Interviewer: What are we starting from, and how does it sit?

The starting minibinder: GKDYILDLENGWVFWAYIDEDRGEFLVGLEDENDEDVDKDVILAFNKDSSAEEVVRKIKEKLEEFEINPTPEEEERILELAKEGFEEFKKIMQ

The target, mitochondrial glutaredoxin-2 from Bdelloidea: MALNSSLSAADHIQKLIHDYPVVIFSKSNCPYCNKAKKILSKYTLDNKYYVLELNQLSNTDEYQTELQKLTNDRTVPRIFIDGKCIGDEEDLENLEKTGDLKKQLEAIKDL

Predicted structure:
Amino acid sequence: MALNSSLSAADHIQKLIHDYPVVIFSKSNCPYCNKAKKILSKYTLDNKYYVLELNQLSNTDEYQTELQKLTNDRTVPRIFIDGKCIGDEEDLENLEKTGDLKKQLEAIKDL
Amino acid sequence: GKDYILDLENGWVFWAYIDEDRGEFLVGLEDENDEDVDKDVILAFNKDSSAEEVVRKIKEKLEEFEINPTPEEEERILELAKEGFEEFKKIMQ
């Protein structure tokens, strides 16, 4: 009997970035991921924020392959705001330093 | 990514991380009692770096931030950094 999966990595990624205003694709021991999470922790995001820890999945490489296709970069963190990839930790930090991160997060429609 | 972690008695944490996806060896120093991300030290090295450079940069940051590990802690920090960097180079070959 073949394994029955409810969602492919590609479909799961699309569902997450559609369903959550802020998504981080992460590895739990990656320092850049932890720094990104620290930056976002300054905001009250509650149910608007989802973290998928790729290193805790059995098919980590499948997700990173799909992220490469989608964003042209397979490295973590891969950060999405309002369905759009904003990049990695450095990109997030730059948005925070300019005040643009606050503006983008405040512009998210009521969810 | 393989990591190395050492808690210092003064509340600082040394860590190292092998980022295979980026081809980087990362070294960091964090004060557990300070949540300011701008004070977290992260150093990145590639496969063309040297162990001597890794050691030198770590010592510079220990002095710059007045972290003041014990001699035994400093020896252990440098040992882990060299070990991690050699592992990183091996992986990236």

Designer: Every structure and binding effect here is predicted, not measured. The binder's strands lay W15, Y17 and L26 over the target's N29–Y32 stretch. From its loops, R22 reaches target Y32, T75 and V76, while D21 and D40 form salt bridges with target K27 and K38, respectively.

Interviewer: Is R22F/E24V likely to hurt the interaction?

Designer: Yes, it likely hurts badly. Binder R22 hydrogen-bonds to the backbone of target V76, and strand residue E24 to target Y32. Neither hydrophobic side chain can make those bonds, though no reliable pose emerges to show the consequences.

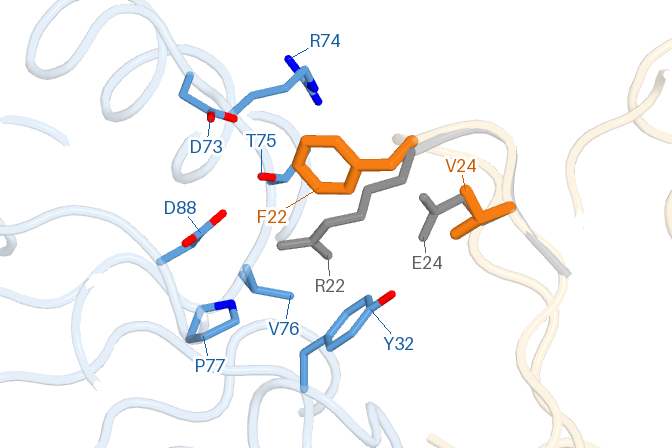
R22F/E24V overlaid on the earlier pose, with old side chains gray, new ones orange, and target residues including Y32 and V76 blue. In every panel, a dashed line is a polar contact in that particular model; a bond that most other predictions lack is treated as absent in the text.

Interviewer: Is R22P/L26G/E35P expected to hold the target more firmly than the running best?

Designer: No, far less firmly in the prediction, with no dependable placement. Proline lacks arginine's hydrogen-bond donors and glycine cannot cover target P31 and Y32, so either could be responsible. Binder E35 has no steady contact to lose.

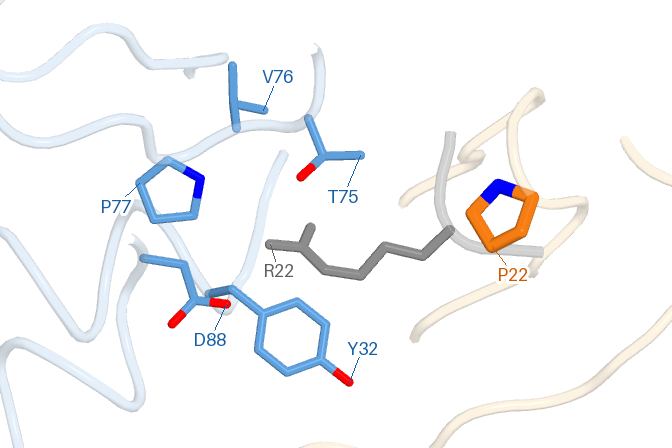
R22P beside target Y32, T75 and V76.

Interviewer: Up, down or flat: how does E35L affect binding?

Designer: Up, as modelled, making it the running best. This loop position now rests against target K42, plausibly using the lysine's hydrocarbon stem. The backbones of binder D31 and D34 gain hydrogen bonds to target K38, although binder G1 and E24 lose theirs to target N29 and Y32.

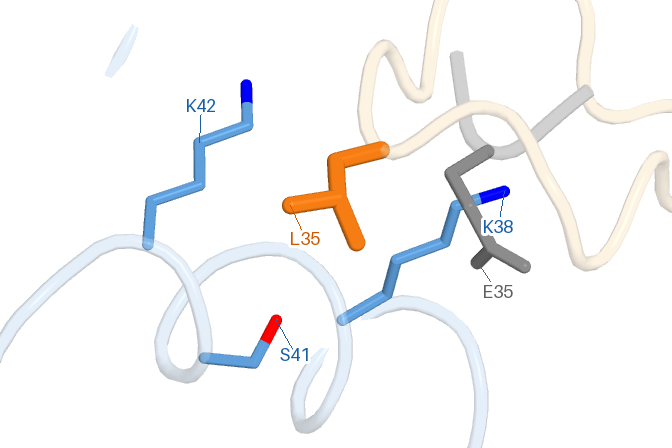
E35L beside target K38, S41 and K42.

Interviewer: Rank Y17N/I42M against the running best.

Designer: The running best is predicted to bind far more strongly. On the binder's strands, N17 gains a hydrogen bond to target N29 but leaves C30, and M42 keeps target Y32 but leaves P31. The new bond may not repay the lost packing.

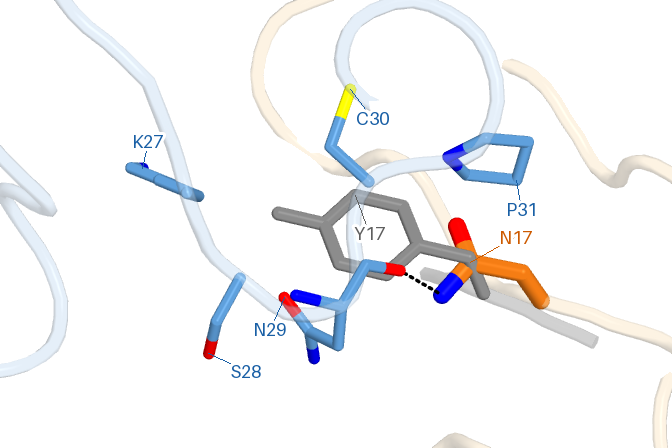
Y17N beside target N29, C30 and P31.

Interviewer: Tag E24Q/D31L/D38E as better, worse or tie.

Designer: Worse, by prediction. Binder strand position 31 loses its backbone hydrogen bond to target K38, while position 24 still only grazes target Y32. Binder loop residue E38 gains a salt bridge to target K97 but stays near the target's negative E93.

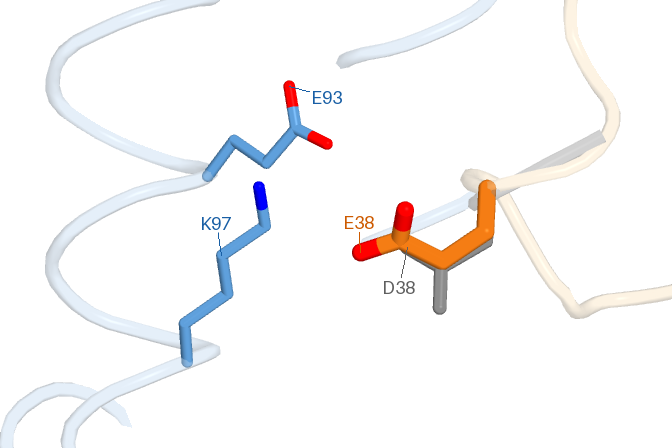
D38E beside target E93 and K97.

Interviewer: Judging by predicted affinity, is D3N worth synthesizing?

Designer: No, its predicted binding is worse. This first-strand position trades a hydrogen bond with target N29 for simple packing, perhaps because a neutral amide is a weaker acceptor. Backbone bonds to target K38 also disappear.

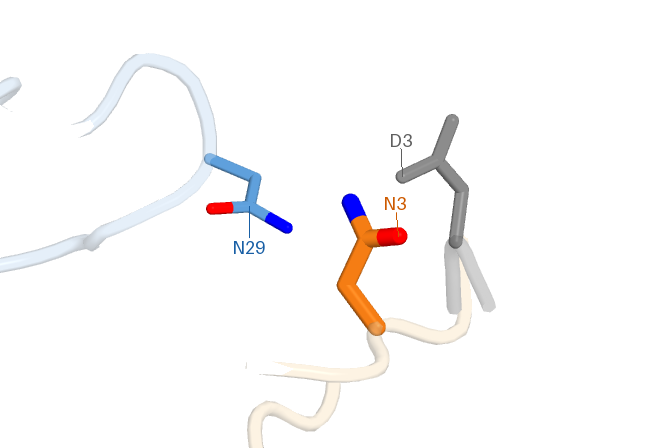
D3N beside target N29.

Interviewer: Would R22W/E24V/L26Y hurt the interaction?

Designer: Yes, a severe loss is predicted. Tryptophan is unlikely to reproduce arginine's hydrogen bonds to target T75 and V76, and tyrosine may crowd target P31 and Y32. Without a trustworthy pose, both explanations are tentative.

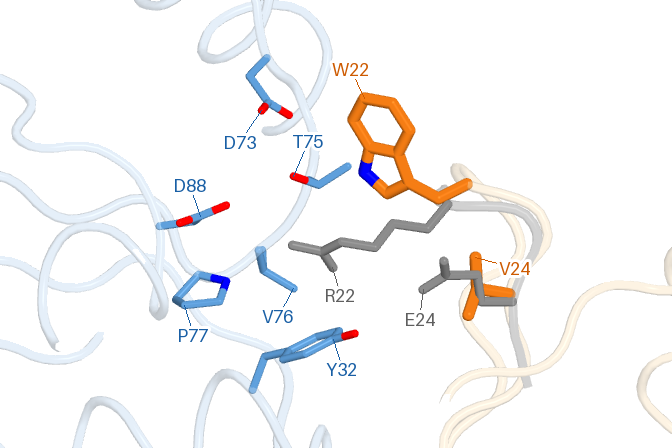
R22W/E24V overlaid on the earlier pose beside target Y32, T75 and V76.

Interviewer: Is D3N/L26A/D31N predicted to leave the target more firmly bound?

Designer: No, less firmly, as computed. Alanine looks too short to replace leucine against target P31 and Y32. Binder positions 3 and 31 also lose hydrogen bonds to target N29 and K38, so the blame cannot be separated.

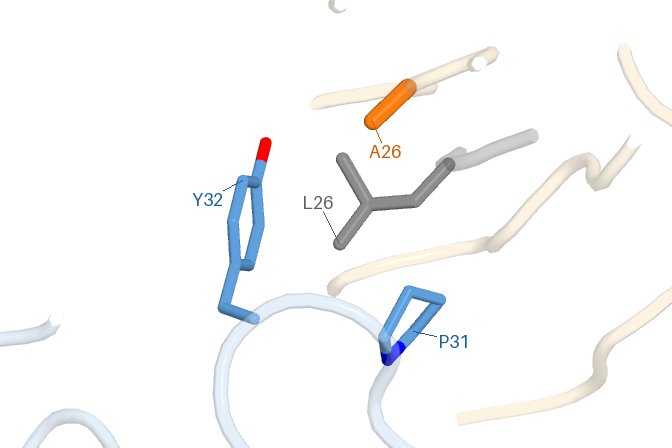
L26A beside target P31 and Y32.

Interviewer: Up, down or flat for D3N/W15Q?

Designer: Up, in the prediction, and both join E35L in the running best. Binder W15 only brushes the target in the E35L design, whereas Q15 hydrogen-bonds to target N29's backbone and lies against P31. Since D3N alone ranks worse, the gain points to glutamine, whose amide seems to suit that backbone.

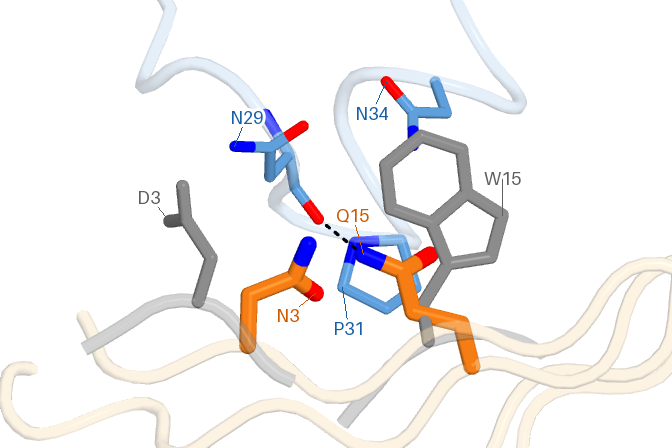
D3N/W15Q beside target N29, P31 and N34.

Interviewer: Which is predicted to bind more strongly, L26F/L35G or the running best?

Designer: The running best, by a wide predicted margin. Phenylalanine keeps target Y32 but loses P31, and glycine gives up target K42. Binder R22 also comes off target Y32, suggesting that the larger ring may disturb its neighbours.

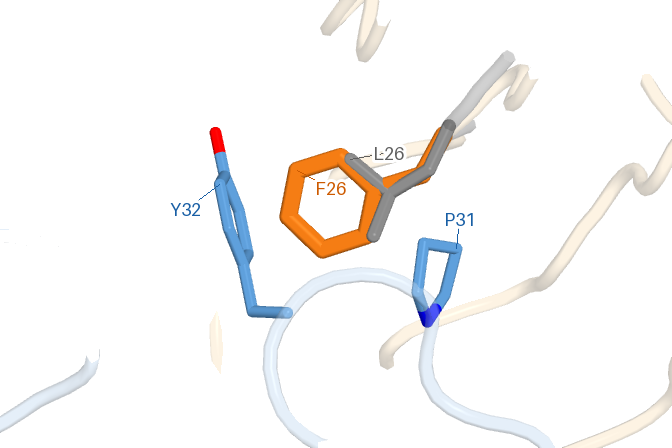
L26F beside target P31 and Y32.

Interviewer: Better, worse or tie for Y17N/V37R?

Designer: Far worse, as modelled. Binder position 17 loses target P31. Loop residue V37 nestles among target K35, K38, I39 and E93, whereas arginine keeps only K38. A long positive side chain plausibly fits poorly among lysines.

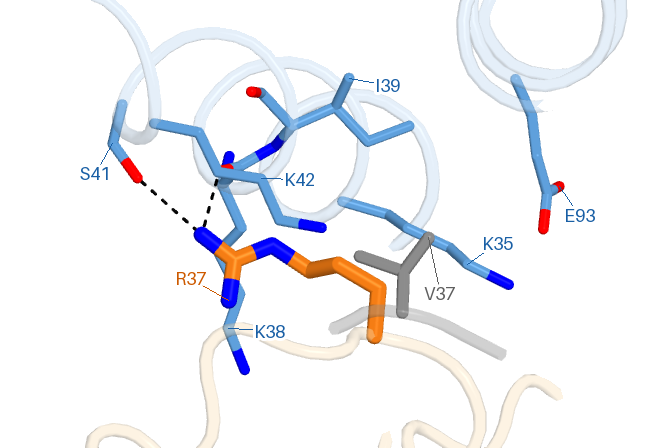
V37R beside target K35, K38, I39 and E93.

Interviewer: Is the D40S/I42N mutant worth making, going by its expected affinity?

Designer: No, it is predicted to bind much worse. Serine forfeits the salt bridge to target K38, and polar asparagine loses isoleucine's close fit against target P31, Y32 and K35. Either loss could matter.

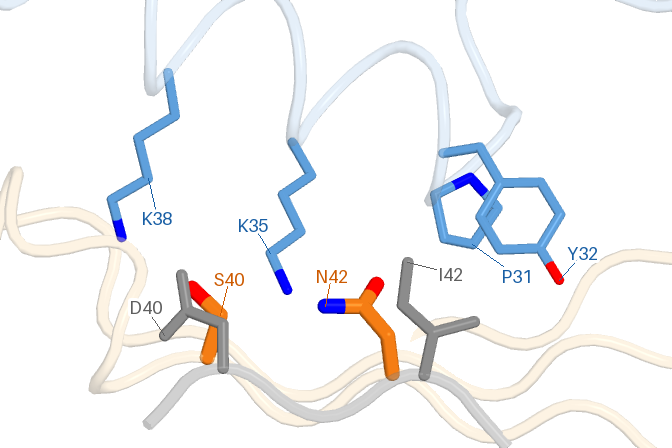
D40S/I42N beside target P31, Y32, K35 and K38.

Interviewer: Is D19E/L26M/D36P likely to hurt?

Designer: Yes, likely a great deal, though direct contacts hardly explain it. Methionine retains target P31 and Y32, and binder positions 19 and 36 have little contact either way. Proline might reshape its loop, since nearby contacts with target K38 and K42 vanish.

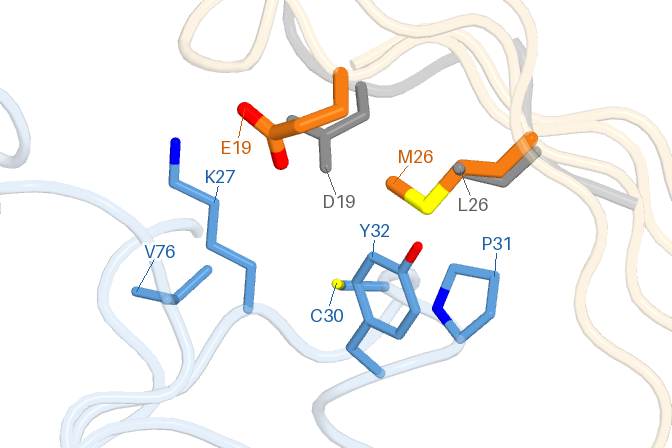
D19E/L26M beside target K27, P31, Y32 and V76.

Interviewer: Is E30A/A44V expected to hold the target more firmly?

Designer: No, about as firmly by prediction, so the running best stays. Of these strand positions, 30 loses its salt bridge to target K38, and 44 still only skims target Y32. That bridge seems dispensable, perhaps because binder D40 pairs with the same lysine.

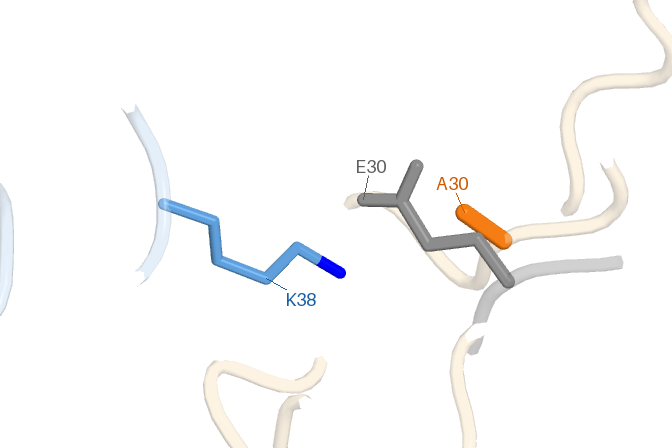
E30A beside target K38.

Interviewer: Does Q15N/D34S/E74R send binding up, down or leave it flat?

Designer: Up, as computed, and all three carry forward. Binder N15 keeps the bond to target N29's backbone, S34 keeps its backbone bond to target K38, and helix residue R74 makes no steady contact. Binder I5 now meets target N29, and binder E30 switches from target K38 to N34. No single substitution can claim the gain.

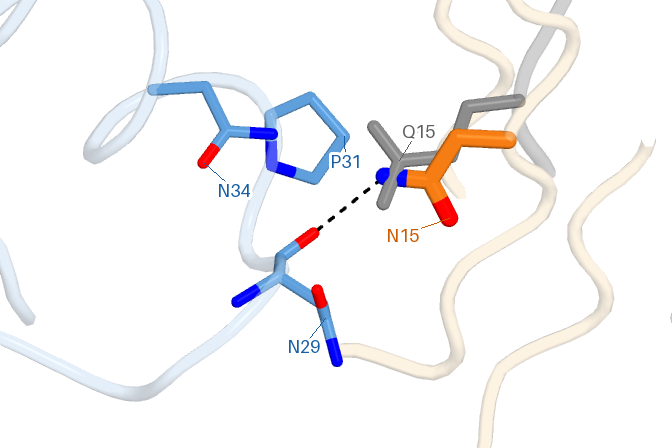
Q15N beside target N29, P31 and N34.

Interviewer: Rank V37W against the running best: which is modelled as stronger?

Designer: Neither; their predicted binding is about equal, so valine stays. Tryptophan extends to target E93, E96 and K97, but binder L35 loses target K42, possibly cancelling the benefit.

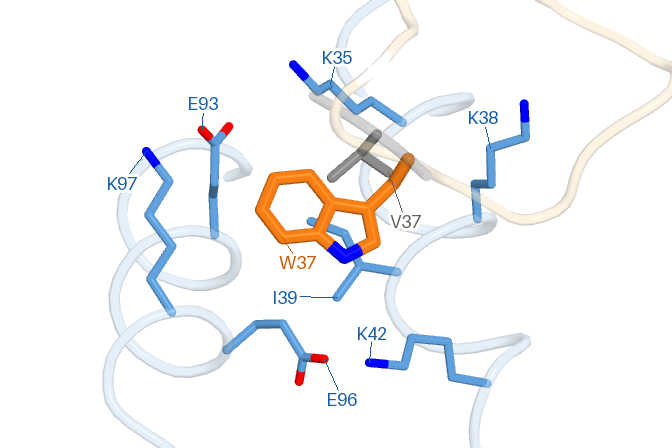
V37W beside target K35, I39, E93 and K97.

Interviewer: Tag N15W/D40E: better, worse or tie?

Designer: Much worse, in the prediction. Tryptophan touches target P31 but drops the bond to N29, a target residue that binder N3 and I5 also leave. Glutamate preserves the salt bridge to target K38, so position 15 is the likelier cause, though it isn't isolated.

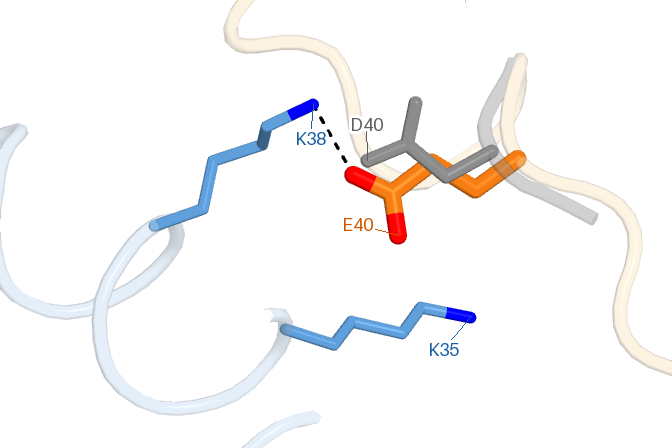
D40E beside target K35 and K38.

Interviewer: Which design comes out best overall?

Designer: The one carrying D3N/W15N/D34S/E35L/E74R, predicted to bind far better than the start, with a confidently modelled interface.

Its sequence: GKNYILDLENGWVFNAYIDEDRGEFLVGLEDENSLDVDKDVILAFNKDSSAEEVVRKIKEKLEEFEINPTPEERERILELAKEGFEEFKKIMQ

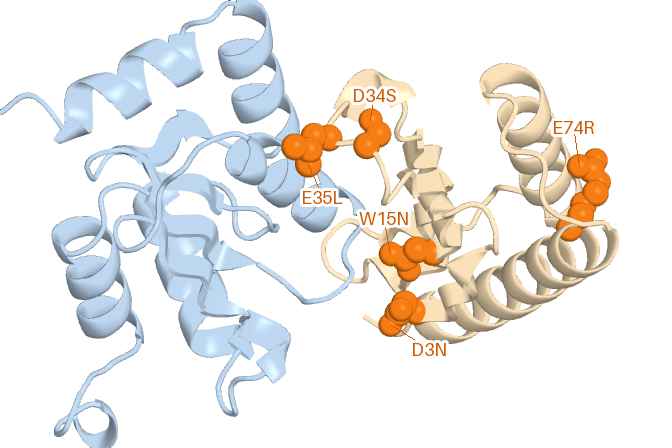
The final complex, with the target pale blue, the binder pale orange and side chains changed from the start as orange spheres.

Interviewer: What does this target want from a binder?

Designer: The predictions favor close packing around target P31 and Y32, from aromatic Y17 and branched aliphatic L26 and I42, with an amide at binder position 15 for target N29's backbone. They favor keeping arginine at 22 for target T75 and V76, and acids at 21 and 40 for target K27 and K38. Along the target's lysine-rich helix, they favor leucine at binder position 35 and a hydrophobic residue at 37, where extra bulk brings no clear gain.

They disfavor mutants with hydrophobic replacements at 22, a reshaped side chain at 26, asparagine at 17 or 42, proline at 36 or arginine at 37. Those warnings come from combined substitutions, so each is an inference.